Designing an antibody Fv against a tetratricopeptide repeat domain

The target, a tetratricopeptide repeat domain protein from Cyanobacteriota, poses a problem of mixed chemistry. Its largely helical site sets glutamates and an arginine among nonpolar side chains, so a binder must cover greasy surface while accommodating charges of both signs. Nothing here was measured: all structures and outcomes come from a structure prediction model.

Target sequence: MLLTFIFYQYQTVYRLAGRNEEAIAAYDQALQIKPDDPSAYYNKACAYSLQNQIELALENLQKAIQLDPEKYRELAKTDSDFDNIRHDPRFQALIQ

Starting binder: VH: QVQLQQSGAELVKPGASVKLSCKASGYTFTLDDMNWVRQRPEQGLEWIGWITFGIGYTQYNEKFKGKATLTTDTSSSTAYMQLSRLTSEDSAVYFCARRDLSSSEFYWGQGTLVTVSA VL: DIVMTQSPATLSVTPGDRVSLSCRASQSILQNFHWYQQKSHESPRLLIKYANQRASGIPSRFSGSGSGSDFTLSINSVEPEDVGVYYCQNRQDSTYTFGAGTKLELK

Folding the sequences together gives this model.
Amino acid sequence: MLLTFIFYQYQTVYRLAGRNEEAIAAYDQALQIKPDDPSAYYNKACAYSLQNQIELALENLQKAIQLDPEKYRELAKTDSDFDNIRHDPRFQALIQ
Amino acid sequence: QVQLQQSGAELVKPGASVKLSCKASGYTFTLDDMNWVRQRPEQGLEWIGWITFGIGYTQYNEKFKGKATLTTDTSSSTAYMQLSRLTSEDSAVYFCARRDLSSSEFYWGQGTLVTVSA
Amino acid sequence: DIVMTQSPATLSVTPGDRVSLSCRASQSILQNFHWYQQKSHESPRLLIKYANQRASGIPSRFSGSGSGSDFTLSINSVEPEDVGVYYCQNRQDSTYTFGAGTKLELK
């Protein structure tokens, strides 16, 4: 519990600092502990979007939405981390 | 489990068009892509393009723009590729391949032989 | 356009050999790199996705490594059933390109 909280704090710091590669690696480690964690997939999607890696962003966003559609579809509608890919018709279809 | 069933072999004359089909069975509506890949005799794989199954969004290899046109019919879970102005260089096996967006797994159809002969 | 260059073109092996197949991209593609196997008279199948992740159902003797522009497929103990052609693929920027293939054959 404490280690998971500290690990989540490092993930947030990496993403906010623009260190997307480290953030993605941290989310992958979180998924080794909890493979069905929708927040890890959502945050990976954000990081990939900020890197302009649209296919990986869409893959991870769809997984987050599949695990918790009510929460993550709504979050993605307004999250500026997706502005790089917001114009893509696949992204628009995911958030409908 | 997704299985892909491609249409049967085609024998056509130069200058003709053909429309190949690829039906997904065991399906649910998704944003998966249907890819089309050409393999000429004794040669490697050439990516033609993909179409997003649920919304019809496409990406083409520049080499095949004007040659190939990709469409879908979501009600029948079928993707189509029309090949235009065929020449002998277009004689090949044409594969469809479905990319599952969530897992990035790639499932291939059995291929359709197209023979262009005068 | 990103060119994928595979080497060697043909590799003759004995069952049990450890082998490595190389693929180089003409510019960095990060981890947007995949390996496929095509056996004689069959459709291709995905072996490795994103450089180092085995696809579903792929035996553990297959592994991938590399990032950026240089990638390797390793088979740590070749089986007779591994005969076929191996293709690398770039998927950067939603456009896909294949290498020319490496033919793996038994001596």

Binder residues are marked HC (heavy chain) or LC (light chain), and unmarked residues are the target's. Numbering runs sequentially along each chain rather than following an antibody scheme.

At the start, HC Leu31, Trp50, Ile55 and Tyr57 gather around the target's Arg90. HC Arg99 forms a salt bridge with Glu55, the rest of CDR-H3 reaches toward Glu59 and Gln62, and the light chain meets Gln53, Glu55, Leu56 and Glu59. Each variant is compared with the parent sequence, meaning the best design so far.

Q: Should I prioritize HC Ile55 to Leu with HC Tyr57 to Met when choosing binders to make?

A: No, predicted binding falls sharply. Both original CDR-H2 residues pack against Pro89 and Arg90, whereas the variant cannot be placed reliably on the target. The replacements are still hydrophobic, which suggests that shape matters here, though neither can be blamed individually.

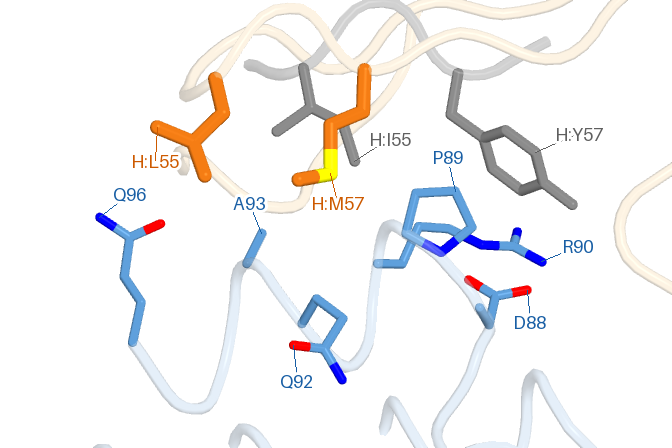
HC Ile55 to Leu and HC Tyr57 to Met near Pro89, Arg90 and Ala93, with old side chains gray, new ones orange and target residues blue. Each close-up shows one of several predicted models, with close polar atoms joined by dashes; the description keeps to bonds found in a majority of the models.

Q: Does HC Phe53 to Leu strengthen or weaken the complex?

A: Neither; predicted binding is about the same. This CDR-H2 position makes no lasting contact with the target as either residue, which probably explains the tolerance. The parent stays.

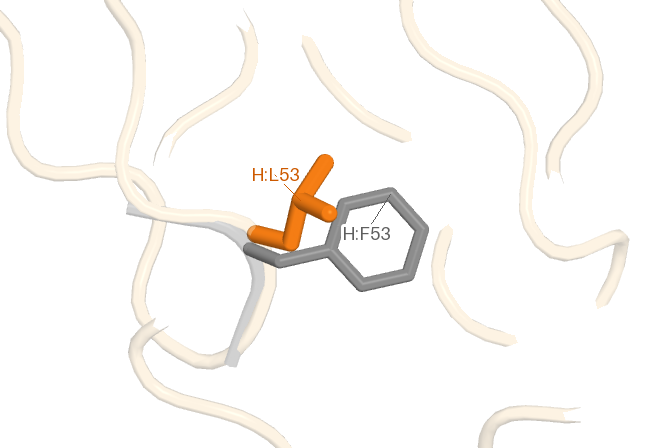
HC Phe53 to Leu, with no target residue near enough to draw.

Q: Should HC Ile55 to Lys be avoided?

A: Yes, modelled binding drops steeply. Isoleucine rests on Pro89 and Arg90, but with lysine no dependable binding arrangement emerges. Trading a branched hydrocarbon for a flexible cation plausibly costs packing and adds repulsion from Arg90.

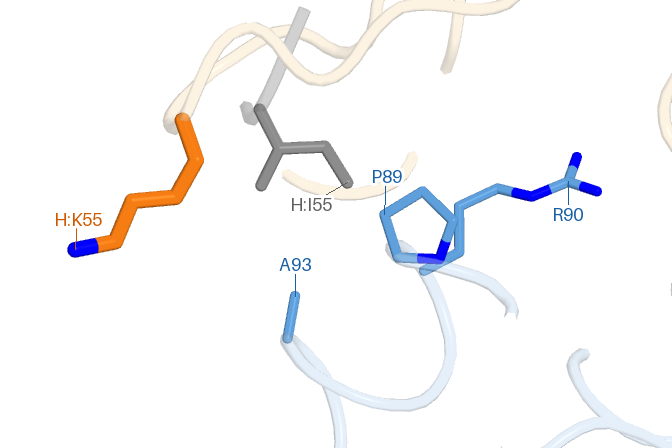
HC Ile55 to Lys beside Pro89, Arg90 and Ala93.

Q: If a variant with LC Gln31 to Ser and LC Arg91 to Ile were built, would it beat the parent?

A: Probably not; it is predicted to fall far short. LC Gln31 in CDR-L1 lies against Leu56, while LC Arg91 in CDR-L3 has no steady target contact. The variant's position is uncertain. Serine may be too short to cover Leu56, or the arginine may matter indirectly.

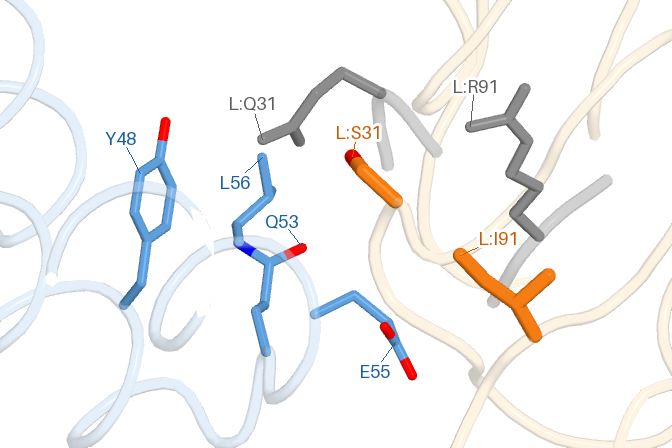
LC Gln31 to Ser and LC Arg91 to Ile near Gln53, Glu55 and Leu56.

Q: Does combining HC Leu101 to Ile with HC Ser104 to Arg damage binding?

A: It does; computed binding suffers badly. In the parent's CDR-H3, the leucine packs against Leu58, Glu59 and Gln62, and the serine hydrogen-bonds to Glu59. The variant finds no convincing fit. Arginine could complement Glu59 in charge yet be too bulky, although isoleucine's different branching could also be responsible.

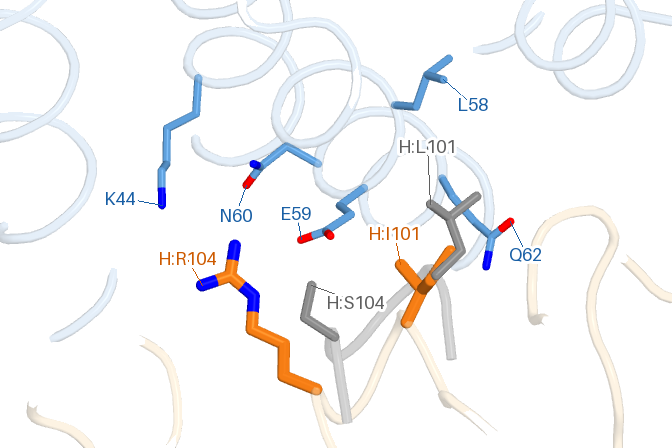
HC Leu101 to Ile and HC Ser104 to Arg near Leu58, Glu59 and Gln62.

Q: How does binding shift, if at all, with HC Ser102 to Thr and LC Tyr96 to Asn?

A: The prediction shifts far downward. HC Ser102 in CDR-H3 hydrogen-bonds to Gln62 and Gln66, and LC Tyr96 in CDR-L3 only grazes Glu55. The altered complex is too uncertain to read contacts from. One replacement adds a methyl group and the other removes an aromatic ring, and this variant cannot separate their effects.

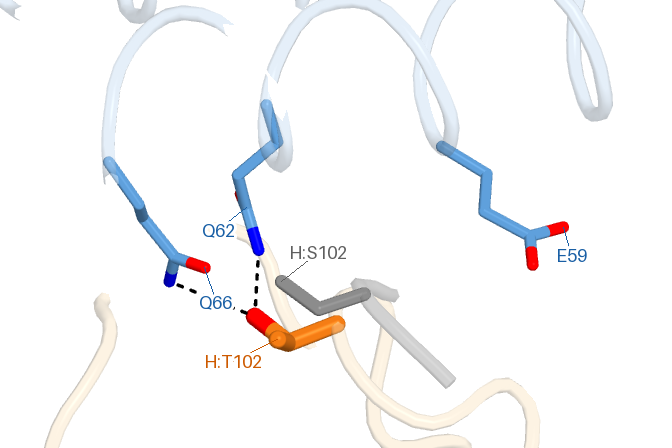
HC Ser102 to Thr near Glu59, Gln62 and Gln66.

Q: Should HC Arg99 to Ser be a priority?

A: No, expected binding falls a long way. The arginine pairs with Glu55, and without it the model cannot settle on a complex. Serine is neutral and too short to take over, so that salt bridge apparently outweighs the arginine's unfavorable closeness to Arg90.

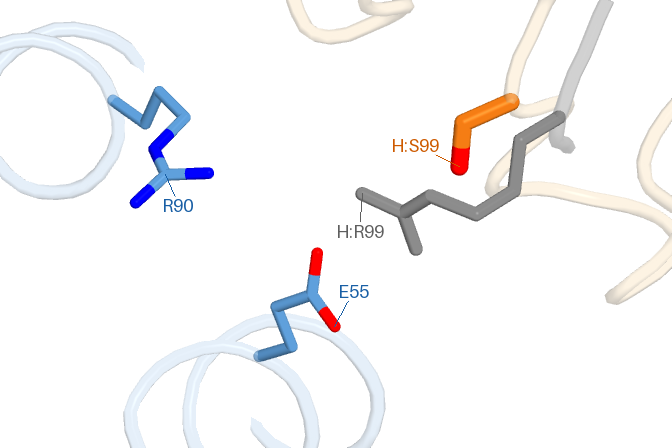
HC Arg99 to Ser near Glu55 and Arg90.

Q: Does HC Leu31 to Asp strengthen or weaken the complex?

A: It weakens it greatly in the prediction. This CDR-H1 leucine covers Arg90, Ala93 and Leu94, and the aspartate variant has no well-defined placement. Although a carboxylate could attract Arg90, stripping its water to bury it against alanine and leucine is likely too costly.

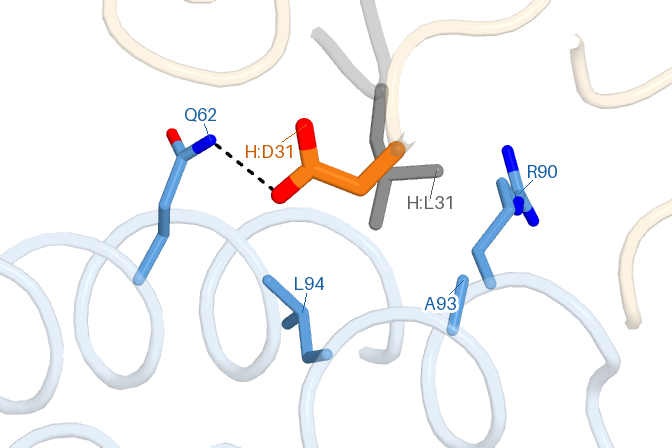
HC Leu31 to Asp facing Arg90, Ala93 and Leu94.

Q: Should HC Ser102 to Thr, on its own, be avoided?

A: Not necessarily; it is predicted to be roughly neutral. Threonine keeps the hydrogen bond to Gln62, gives up the one to Gln66 and packs against Lys63, seemingly an even trade. The earlier paired loss therefore points to LC Tyr96 to Asn, alone or in combination. The parent keeps its serine.

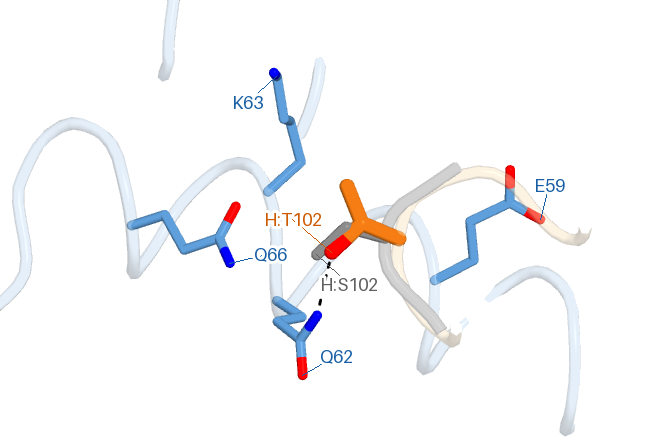
HC Ser102 to Thr near Gln62, Lys63 and Gln66.

Q: Would a variant with HC Leu101 to Met and LC Tyr50 to Arg outdo the parent?

A: Probably not; its modelled binding is far weaker. HC Leu101 lies across Leu58, Glu59 and Gln62, while LC Tyr50 in CDR-L2 covers Leu56 and hydrogen-bonds to Glu59. No trustworthy complex is found for the variant. Arginine may substitute poorly for a ring that serves both a nonpolar and an acidic partner, but methionine's share is unknown.

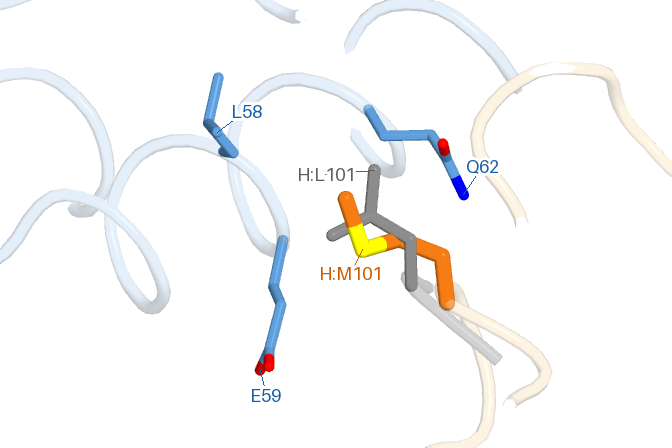
HC Leu101 to Met near Leu58, Glu59 and Gln62.

Q: Does pairing HC Arg99 to Tyr with LC Tyr96 to Ile damage binding?

A: It does; predicted binding suffers heavily. The parent meets Glu55 with the arginine's charge and, lightly, with the tyrosine, whereas the variant's docking is unresolved. Like serine, tyrosine at HC 99 cannot form a salt bridge. That may be explanation enough, though the light-chain replacement could contribute.

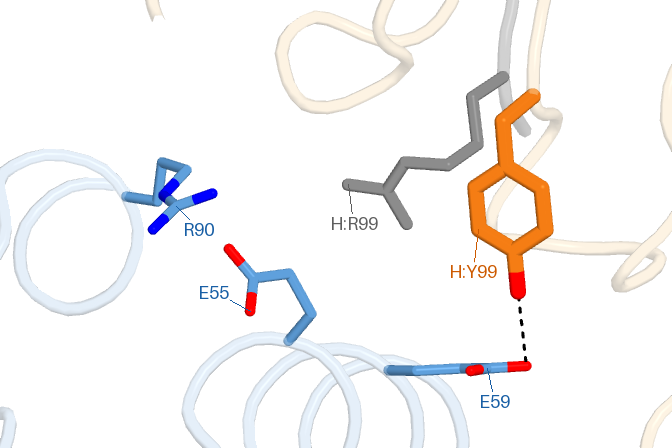
HC Arg99 to Tyr near Glu55, Glu59 and Arg90.

Q: Which way, if any, does binding move with HC Ser104 to Tyr?

A: Computed binding moves sharply downward. Serine hydrogen-bonds to Glu59, but with tyrosine the binder has no clear position. Tyrosine also has a hydroxyl, but carries it much farther out on a large ring. Limited room would fit both this result and the earlier variant with arginine here.

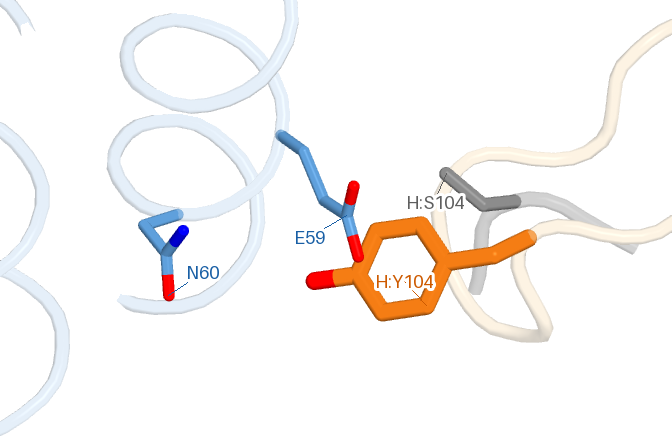
HC Ser104 to Tyr near Glu59 and Asn60, with the variant laid onto the parent's pose.

Q: Should I prioritize HC Ile55 to Pro?

A: No, predicted binding falls. Proline touches Ala93 in place of Pro89 and Arg90, and HC Tyr57 loses its packing on Arg90. Around Glu55, HC Arg99 gains packing, LC Arg91 a salt bridge and LC Tyr96 a hydrogen bond, while LC Ser94 loses its hydrogen bond. These gains evidently do not compensate. All the variants at HC 55 are consistent with a preference for isoleucine's shape.

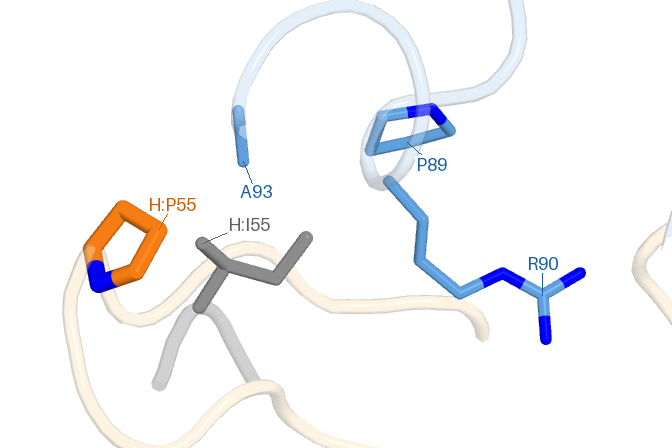
HC Ile55 to Pro beside Pro89, Arg90 and Ala93.

Q: Does HC Phe29 to Gly with LC Leu30 to Tyr strengthen or weaken the complex?

A: It strengthens the modelled complex, and this variant becomes the parent sequence. HC 29 in CDR-H1 has no steady target contact before or after. LC 30 in CDR-L1 packs on Gln53 as either residue, while packing on Ala93 passes from HC Leu31 to HC Ile55. Tyrosine may offer the glutamine a broader surface, or glycine may let its loop adjust; the contacts do not show which replacement helps.

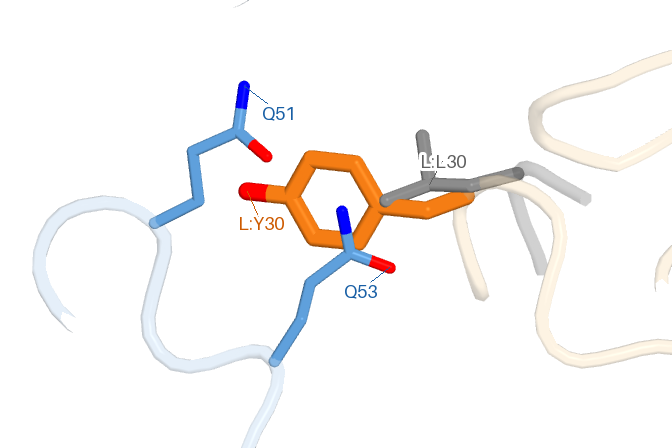
LC Leu30 to Tyr near Gln51 and Gln53.

Q: Should LC Arg91 to Thr be avoided?

A: Yes, expected binding drops relative to the new parent. Both side chains make only glancing contact with Glu55, yet HC Ile55 loses its packing on Ala93 and LC Tyr50 its hydrogen bond to Glu59. The arginine may support neighboring loops or supply useful charge near the acidic patch. Either would also fit the earlier variant with isoleucine here.

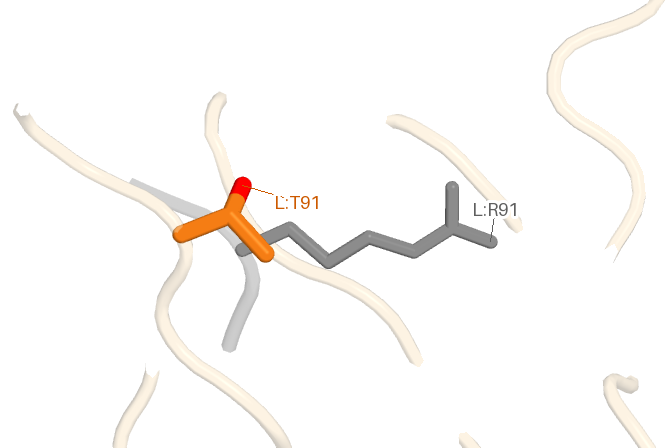
LC Arg91 to Thr, with no target residue close enough to show.

Q: If the HC Leu101 to Tyr variant were built, would it beat the parent?

A: Most likely yes; predicted binding improves, and the replacement is kept. Leucine in this parent packs on Glu59 and Gln62, whereas tyrosine packs on Leu58 and Glu59 and hydrogen-bonds to Arg90. HC Arg99 gains a salt bridge to Glu59 and is no longer unfavorably close to Arg90, and LC Tyr50 gains packing on Glu59. The ring seems to preserve packing while its hydroxyl reaches a polar partner, something leucine, isoleucine and methionine cannot offer.

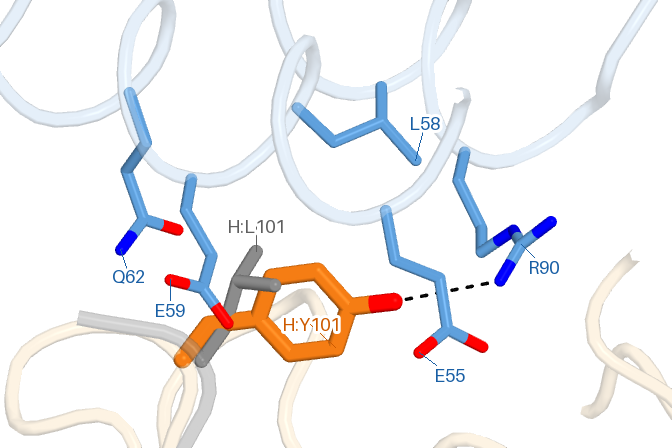
HC Leu101 to Tyr among Glu55, Leu58, Glu59, Gln62 and Arg90.

The best design carries HC Phe29 to Gly, HC Leu101 to Tyr and LC Leu30 to Tyr. It is predicted to bind far better than the starting design, with a confidently modelled interface.

Final sequence: VH: QVQLQQSGAELVKPGASVKLSCKASGYTGTLDDMNWVRQRPEQGLEWIGWITFGIGYTQYNEKFKGKATLTTDTSSSTAYMQLSRLTSEDSAVYFCARRDYSSSEFYWGQGTLVTVSA VL: DIVMTQSPATLSVTPGDRVSLSCRASQSIYQNFHWYQQKSHESPRLLIKYANQRASGIPSRFSGSGSGSDFTLSINSVEPEDVGVYYCQNRQDSTYTFGAGTKLELK

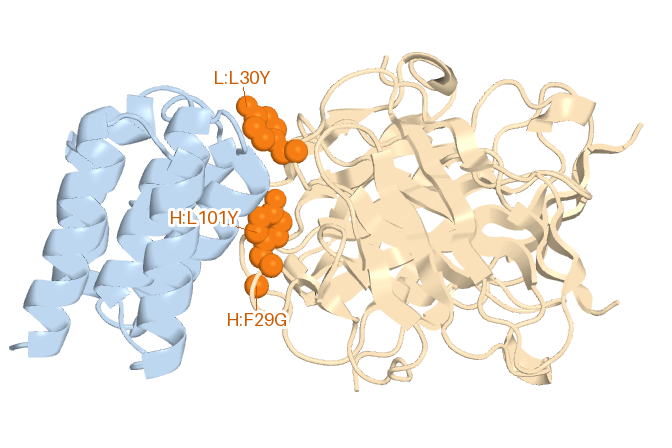
The whole final complex, with the target pale blue, the binder pale orange and side chains that differ from the start as orange spheres.

For the patch formed by Pro89, Arg90, Ala93 and Leu94, the predictions favor well-shaped nonpolar and aromatic cover: HC Leu31 and Ile55, flanked by HC Trp50 and Tyr57. For Glu55 and Glu59, they favor a long cation at HC 99, supported by hydroxyls from a small HC Ser104 and from LC Tyr50, Ser94 and Tyr96. Tyrosine at HC 101 links the two regions. On the light-chain side, LC Tyr30 and Asn32 meet Gln53 and LC Gln31 covers Leu56, although their separate contributions are untested.

The predictions tolerate conservative changes at HC 53 and 102. They argue against charge at HC 31 or 55, proline at HC 55, bulk at HC 104, and removing either HC Arg99 or LC Arg91, even though the latter hardly touches the target.